Biochemist: The target is the E3 ubiquitin-protein ligase RNF181 from Protostomia: MTDYFQEMGWRPLGEGEQPDHLLHFARLLRDFNMFEELNGQKLPPPASKEVVENLPNHTISEDGTQCPVCLKPHEKGEEGKKLPCNHVYHVDCIIPWLKKTNSCPLCRFELKTDDEDYEAYRKEKIRAKQREAELELLHDSMFS

The starting minibinder is: SELMRLIRELERLAREAEEPGAREFIEFVIRILRRADRDPGMSADDRAFYIMIGRAGVGHFRAYIPVDRARRAAAAHQ

Here is the predicted structure of the unmutated complex.
């Protein structure tokens, strides 16, 4: 049981590897520390109350797109929520998710939190990525 | 209740799952939802969270079963 989930939890899908729906759901449960072997790991804090309350509505423009949390298809005209990373979810899927942890279920893009210590850490991660990108741009301009 | 509806759906999916590890996983999720459903002190936010977990489980297990059946059918011809 645990070997199966642990292997897929740390391994990206390889070339030609088919999605395993059990492993995808196991990763969701792992994100919330729902397995006994993972108890005690700290989650990133919830998204801030202001961000959750002001998350923009998004009207689904076409049938067949799928909520990544529950895998139930969206219906055209349905109201969902769109994150700043542009991923779209059912309201009843993403609001409970963000009240537990501040990241997009699919791409881990982080929203603001009400935790001041975490916000300092989160902002430093953003600044570090920006510094890295600026160095790569400078490097490319010197050698291209 | 919505949690009980999801538990009943998961119980049906557990009976449809042929792979023992998958059945065990579904039963694990059922236990999580039953504990939540039986907790009279649970906040509305926590209940919404467990409903979301249940919906995610139903969606993923429903997607799994046809794939597992196709795999087993292919293996039976080898």
């Amino acid at each position: 049981m645990t070997d199966y989930f642990q292997e897929m939890g740390w391994r990206p899908l390889g070339e030609g590897e088919q999605p395993d729906h059990l492993l995808h759901f196991a990763r969701l449960l792992r994100d919330f520390n729902m397995f006994e072997e993972l108890n005690g790991q700290k989650l990133p804090p919830p998204a801030s109350k202001e961000v959750v309350e002001n998350l923009p509505n998004h009207t689904i423009s076409e049938d067949g797109t799928q909520c990544p949390v529950c895998l139930k298809p969206h219906e055209k005209g349905e109201e969902g929520k769109k994150l700043p990373c542009n991923h779209v979810y059912h309201v009843d899927c993403i609001i409970p998710w963000l009240k537990k942890t501040n990241s997009c279920p699919l791409c881990r893009f982080e929203l603001k939190t009400d935790d001041e210590d975490y916000e300092a850490y989160r902002k430093e991660k953003i600044r570090a990525k920006q510094r890295e990108a600026e160095l790569e741009l400078l490097h490319d301009s010197m050698f291209s | 209740s919505e949690l009980m509806r999801l538990i009943r759906e998961l119980e049906r999916l557990a009976r449809e799952a042929e792979e023992p590890g998958a059945r065990e996983f579904i039963e694990f999720v059922i236990r999580i939802l039953r504990r939540a459903d039986r907790d009279p002190g649970m906040s509305a936010d926590d209940r919404a969270f467990y409903i979301m977990i249940g919906r995610a489980g139903v969606g993923h297990f429903r997607a799994y079963i046809p794939v597992d059946r196709a795999r087993r059918a292919a293996a039976a011809h080898q």

Structural biologist: Every structure and binding effect here is a model's prediction, not a measurement.

Biochemist: Does the Y50D, Y64D mutant retain less affinity than the starting design?

Structural biologist: Yes, far less, by prediction. These tyrosines on the binder's third helix lie against target M34 and L22, and with aspartates the model finds no convincing placement. Short, charged side chains probably suit those greasy partners poorly.

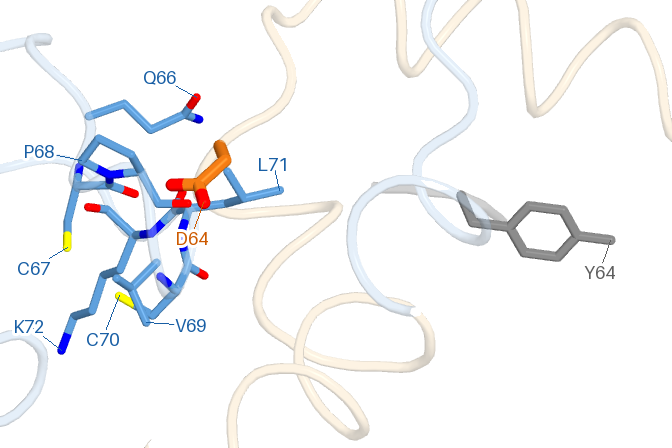
Y64D overlaid on the earlier pose near target V69, C70 and L71, with the old side chain gray, the new orange and target residues blue. These views use one predicted model apiece and draw its polar contacts as dashes; the discussion ignores those that don't recur across predictions.

Biochemist: Are A22S and D45Q together a help, a hindrance or neither?

Structural biologist: A predicted hindrance. Binder position 22 only grazes target L22 either way. Q45 still touches target K99 but lacks the aspartate's salt bridge, the likelier cause, though neither replacement is tested alone.

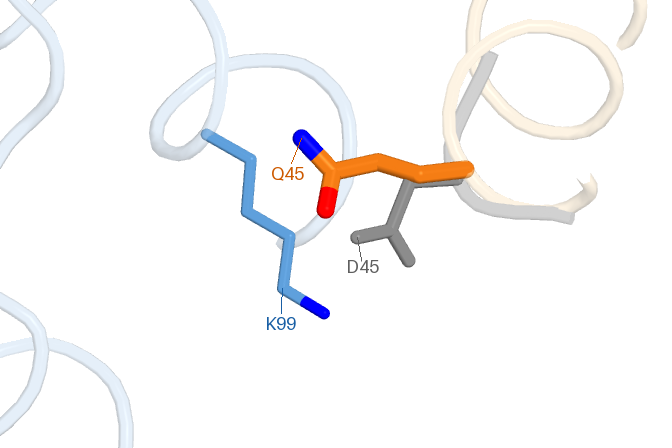
D45Q beside target K99.

Biochemist: True or false: D46P with F49V weakens binding.

Structural biologist: True, the predicted drop is large. Binder D46 pairs with target K100, while F49 rests against target F32, M34 and K100. The mutant has no reliable pose. Proline removes the charge and may disturb the helix, and valine offers much less surface.

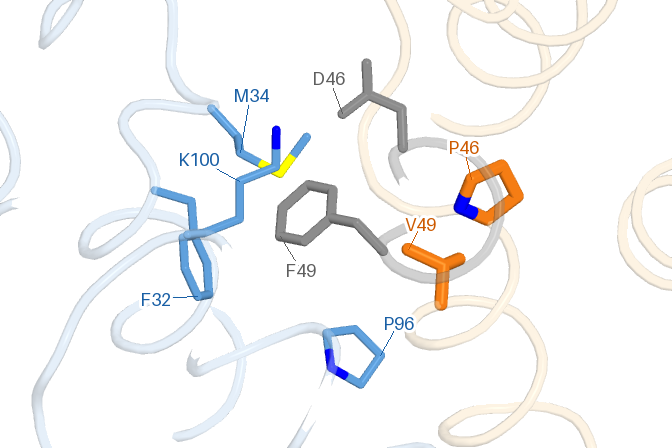
F49V and D46P overlaid on the earlier pose, with target F32, M34, P96 and K100.

Biochemist: How does F25L with P40R compare with the running best?

Structural biologist: It outperforms it in the model and becomes the running best. On the binder's second helix, leucine keeps the phenylalanine's contacts with target L22, A26 and F35 but gives up F5, F25 and L29. Binder A22 now packs against target L22, and binder F28 against target L29. Perhaps the smaller residue lets the helix settle, though R40, in a loop without lasting target contact, could contribute.

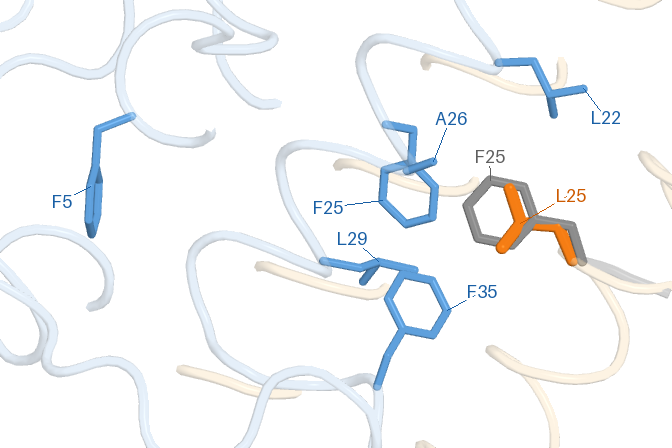
F25L among target F5, L22, F25, A26, L29 and F35.

Biochemist: If the binder carried Y50F, would binding get stronger?

Structural biologist: No, it is expected to weaken. Both rings lie against target M34, so the contacts don't explain why losing the hydroxyl matters.

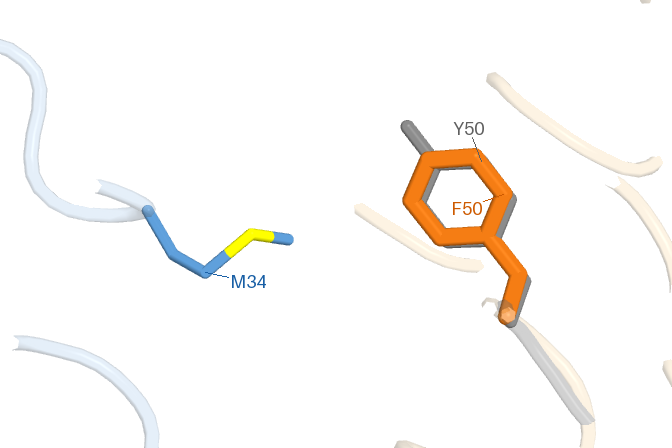
Y50F beside target M34.

Biochemist: Does the E19Y mutant retain less affinity than the running best?

Structural biologist: No, it is predicted to hold more, and it is carried forward. The glutamate, in a binder loop, has no stable partner, whereas tyrosine reaches target L22. Its ring plausibly extends the hydrophobic cover over that leucine.

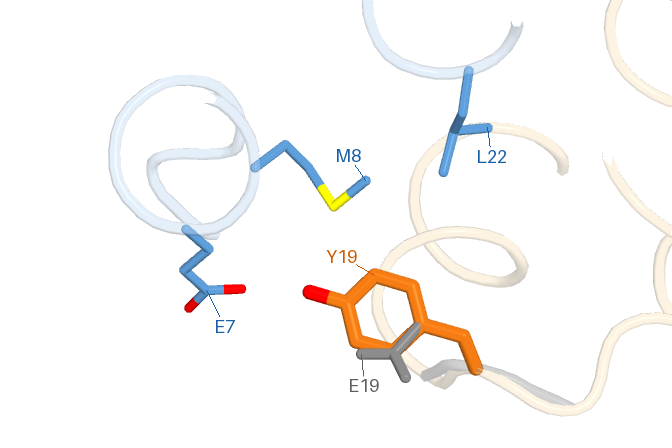
E19Y with target E7, M8 and L22, the old binder overlaid on the new pose.

Biochemist: What is your verdict on R55Y with Y64L?

Structural biologist: A large hindrance, as modelled. Binder R55 loses its salt bridge to target D92, and tyrosine merely brushes target C70, D92 and C93. Binder L64 still meets target L22. Binder H60 gains a hydrogen bond to target H24, apparently too little to offset the lost charge pair, the smaller residue at 64, or both.

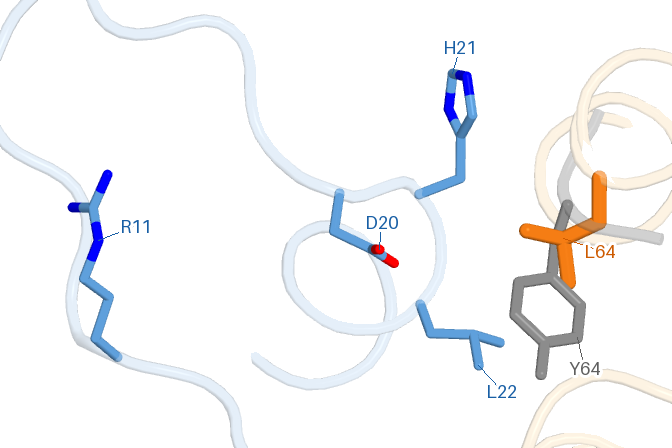
Y64L near target R11, D20, H21 and L22.

Biochemist: True or false: E27R with V29T makes a weaker binder.

Structural biologist: False, predicted binding strengthens, and this becomes the running best. Binder position 27 has no persistent target contact either way, and threonine, shaped like valine, still sits against target F25. The gains lie elsewhere: binder R35 forms a salt bridge with target E36, and binder H60 packs against and hydrogen-bonds to target H24. The benefit may be indirect, and neither replacement can be credited alone.

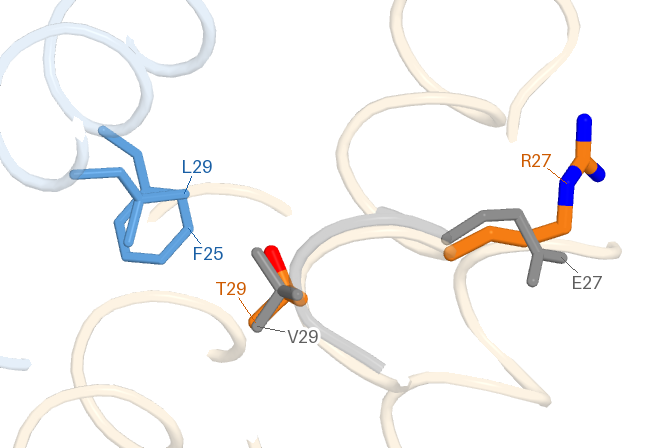
V29T and E27R, with target F25 and L29.

Biochemist: How does the A48S, F61N mutant compare?

Structural biologist: Its computed affinity falls far short. Binder A48 rests on target P96, and binder F61 on target L22 and F25, but neither polar replacement keeps a steady contact. The binder shifts, finding new contacts with target W97, E37 and L13 while losing others, including the E36 salt bridge. The nonpolar originals probably help hold it in place.

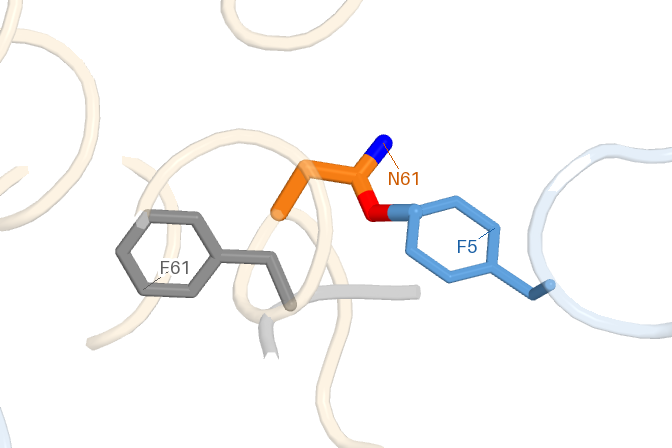
F61N with target F5, the old binder overlaid on the new pose.

Biochemist: Would L25Y strengthen binding?

Structural biologist: No, the prediction is much weaker binding. Tyrosine touches the same target L22, A26 and F35, but binder I53 loses target L29. A bulky ring with a polar tip may crowd this hydrophobic patch, consistent with the earlier gain when leucine replaces phenylalanine.

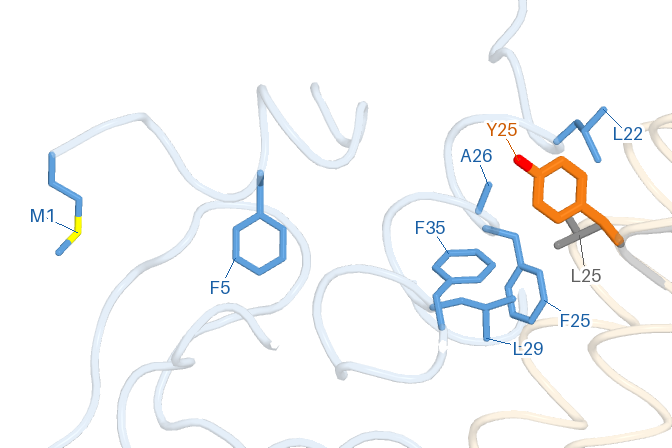
L25Y among target L22, F25, A26, L29 and F35.

Biochemist: Does F49L with I53T retain less affinity?

Structural biologist: Yes, far less in the model, with no trustworthy pose. Binder F49 covers target F32, M34 and K100, and binder I53, a helical turn away, meets target L29. Shrinking both and adding a hydroxyl presumably erodes one continuous nonpolar surface.

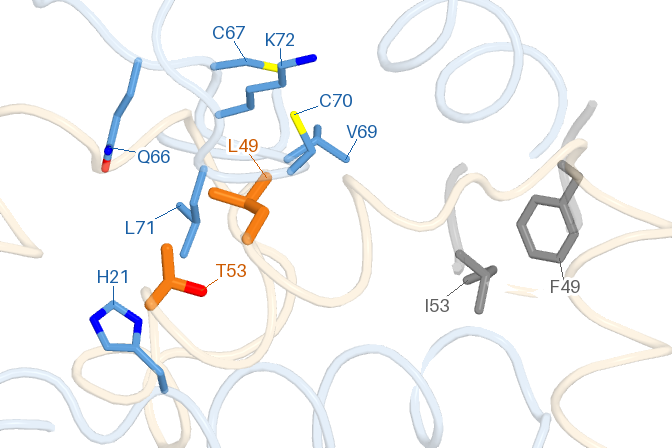
F49L and I53T overlaid on the earlier pose, with target H21, V69, C70 and L71.

Biochemist: Does A56G help, hinder or neither?

Structural biologist: It hinders predicted binding. The binder's alanine fits against target F25 and V69, whereas glycine only skims them and C70. The salt bridge to target E36 also disappears. Removing the methyl probably leaves a gap and loosens the helix.

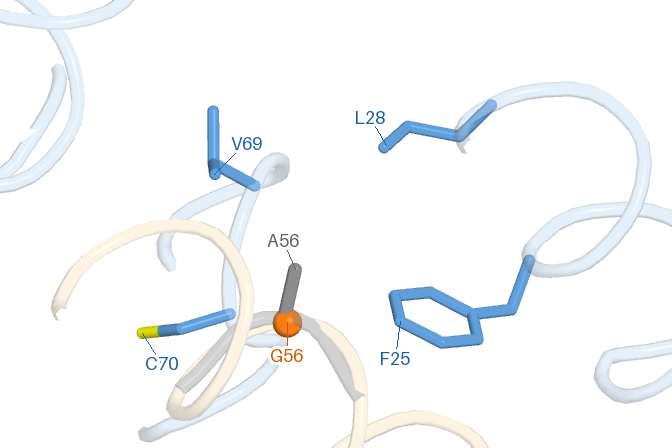
A56G with target F25, L28, V69 and C70.

Biochemist: True or false: Y50F weakens the current running best.

Structural biologist: False, predicted binding barely shifts this time. The ring still meets target M34, although binder R35 loses target E36. The hydroxyl's value seems to depend on context, and removing it helps in neither background.

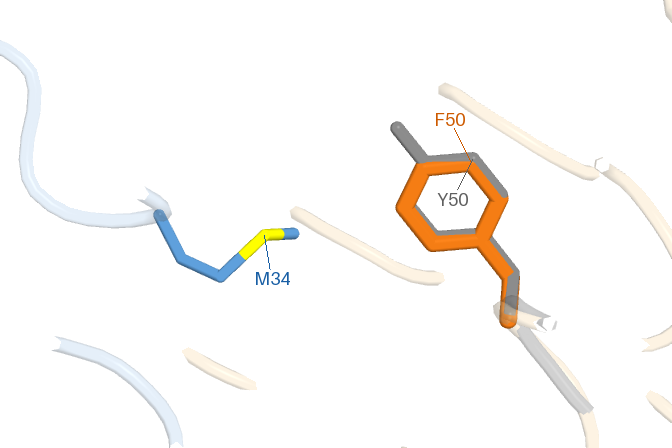
Y50F next to target M34.

Biochemist: How does Y50F combined with E24P compare?

Structural biologist: It is predicted to fall short. Binder position 50 keeps target M34, and position 24 only grazes target M1 either way. Since Y50F alone is about neutral here, I suspect proline, which lacks a backbone hydrogen-bond donor and may distort the second helix.

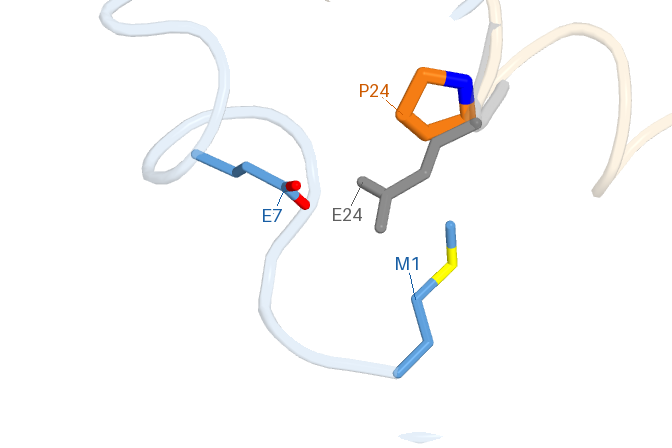
E24P near target M1 and E7.

Biochemist: Would F49M with G57L make binding stronger?

Structural biologist: No, modelled binding weakens greatly, and no dependable pose emerges. Flexible methionine may poorly mimic the ring lying on target F32, M34 and K100. Binder G57 just brushes target F25 and may have no room for leucine. Either could be responsible.

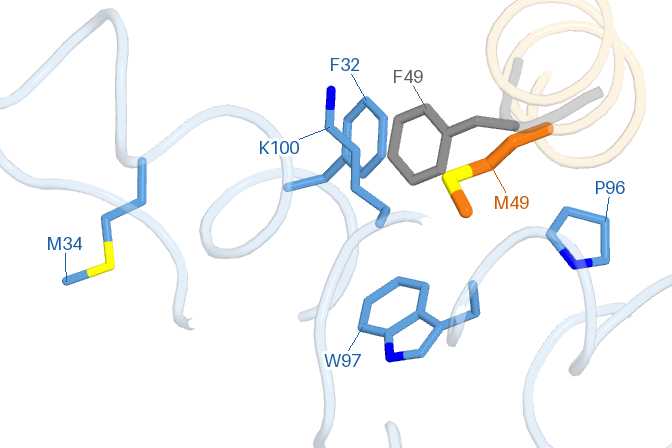
F49M among target F32, M34, P96, W97 and K100.

Biochemist: Does the R55K mutant retain less affinity?

Structural biologist: No, about the same by prediction, so the running best stands. Lysine preserves the salt bridge to target D92, suggesting that positive charge is what counts there. Binder H60 loses its contacts with target H24 at little apparent cost.

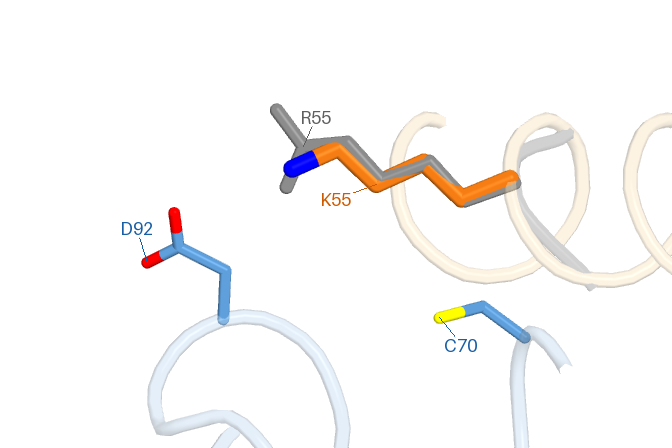
R55K with target C70 and D92.

Biochemist: Which design is best overall?

Structural biologist: The one carrying E19Y, F25L, E27R, V29T and P40R. It has a confidently modelled interface and is predicted to bind far better than the start: SELMRLIRELERLAREAEYPGARELIRFTIRILRRADRDRGMSADDRAFYIMIGRAGVGHFRAYIPVDRARRAAAAHQ

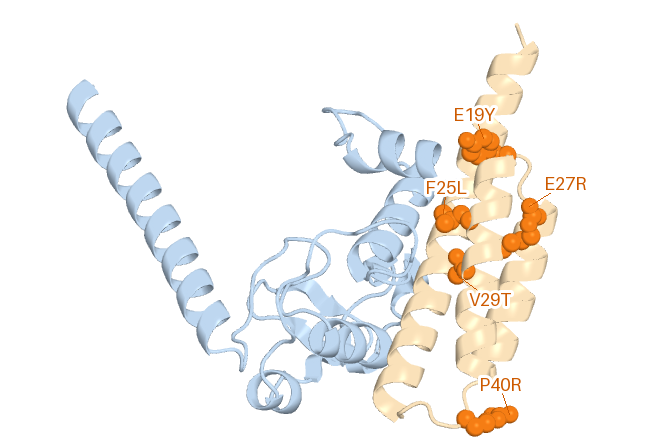
The final complex, target pale blue and binder pale orange, with side chains that differ from the start as orange spheres.

Biochemist: What does this target want from a binder?

Structural biologist: The predictions favor a broad nonpolar face edged with charges. Target L22 is covered by binder Y19, A22, L25, F61 and Y64, with leucine apparently preferable to a ring at 25. Target F25 meets binder T29, A56, H60 and F61. The patch around target L29, F32, M34 and F35 takes binder F28, I32, F49, Y50 and I53, while binder A48 and M52 rest on target P96.

At the edges, the models favor acidic binder residues at 45 and 46, facing target K99 and K100, and arginine or lysine at 55, facing target D92. Binder R35 adds a bridge to target E36, though that seems dispensable.

They disfavor tyrosine at binder position 25 and glycine at 56. On the less certain evidence of paired replacements, they also argue against prolines in the contacting helices, bulk at 57, losing the charges at 45, 46 or 55, replacing F49, and putting small polar residues at 48, 50, 53, 61 or 64.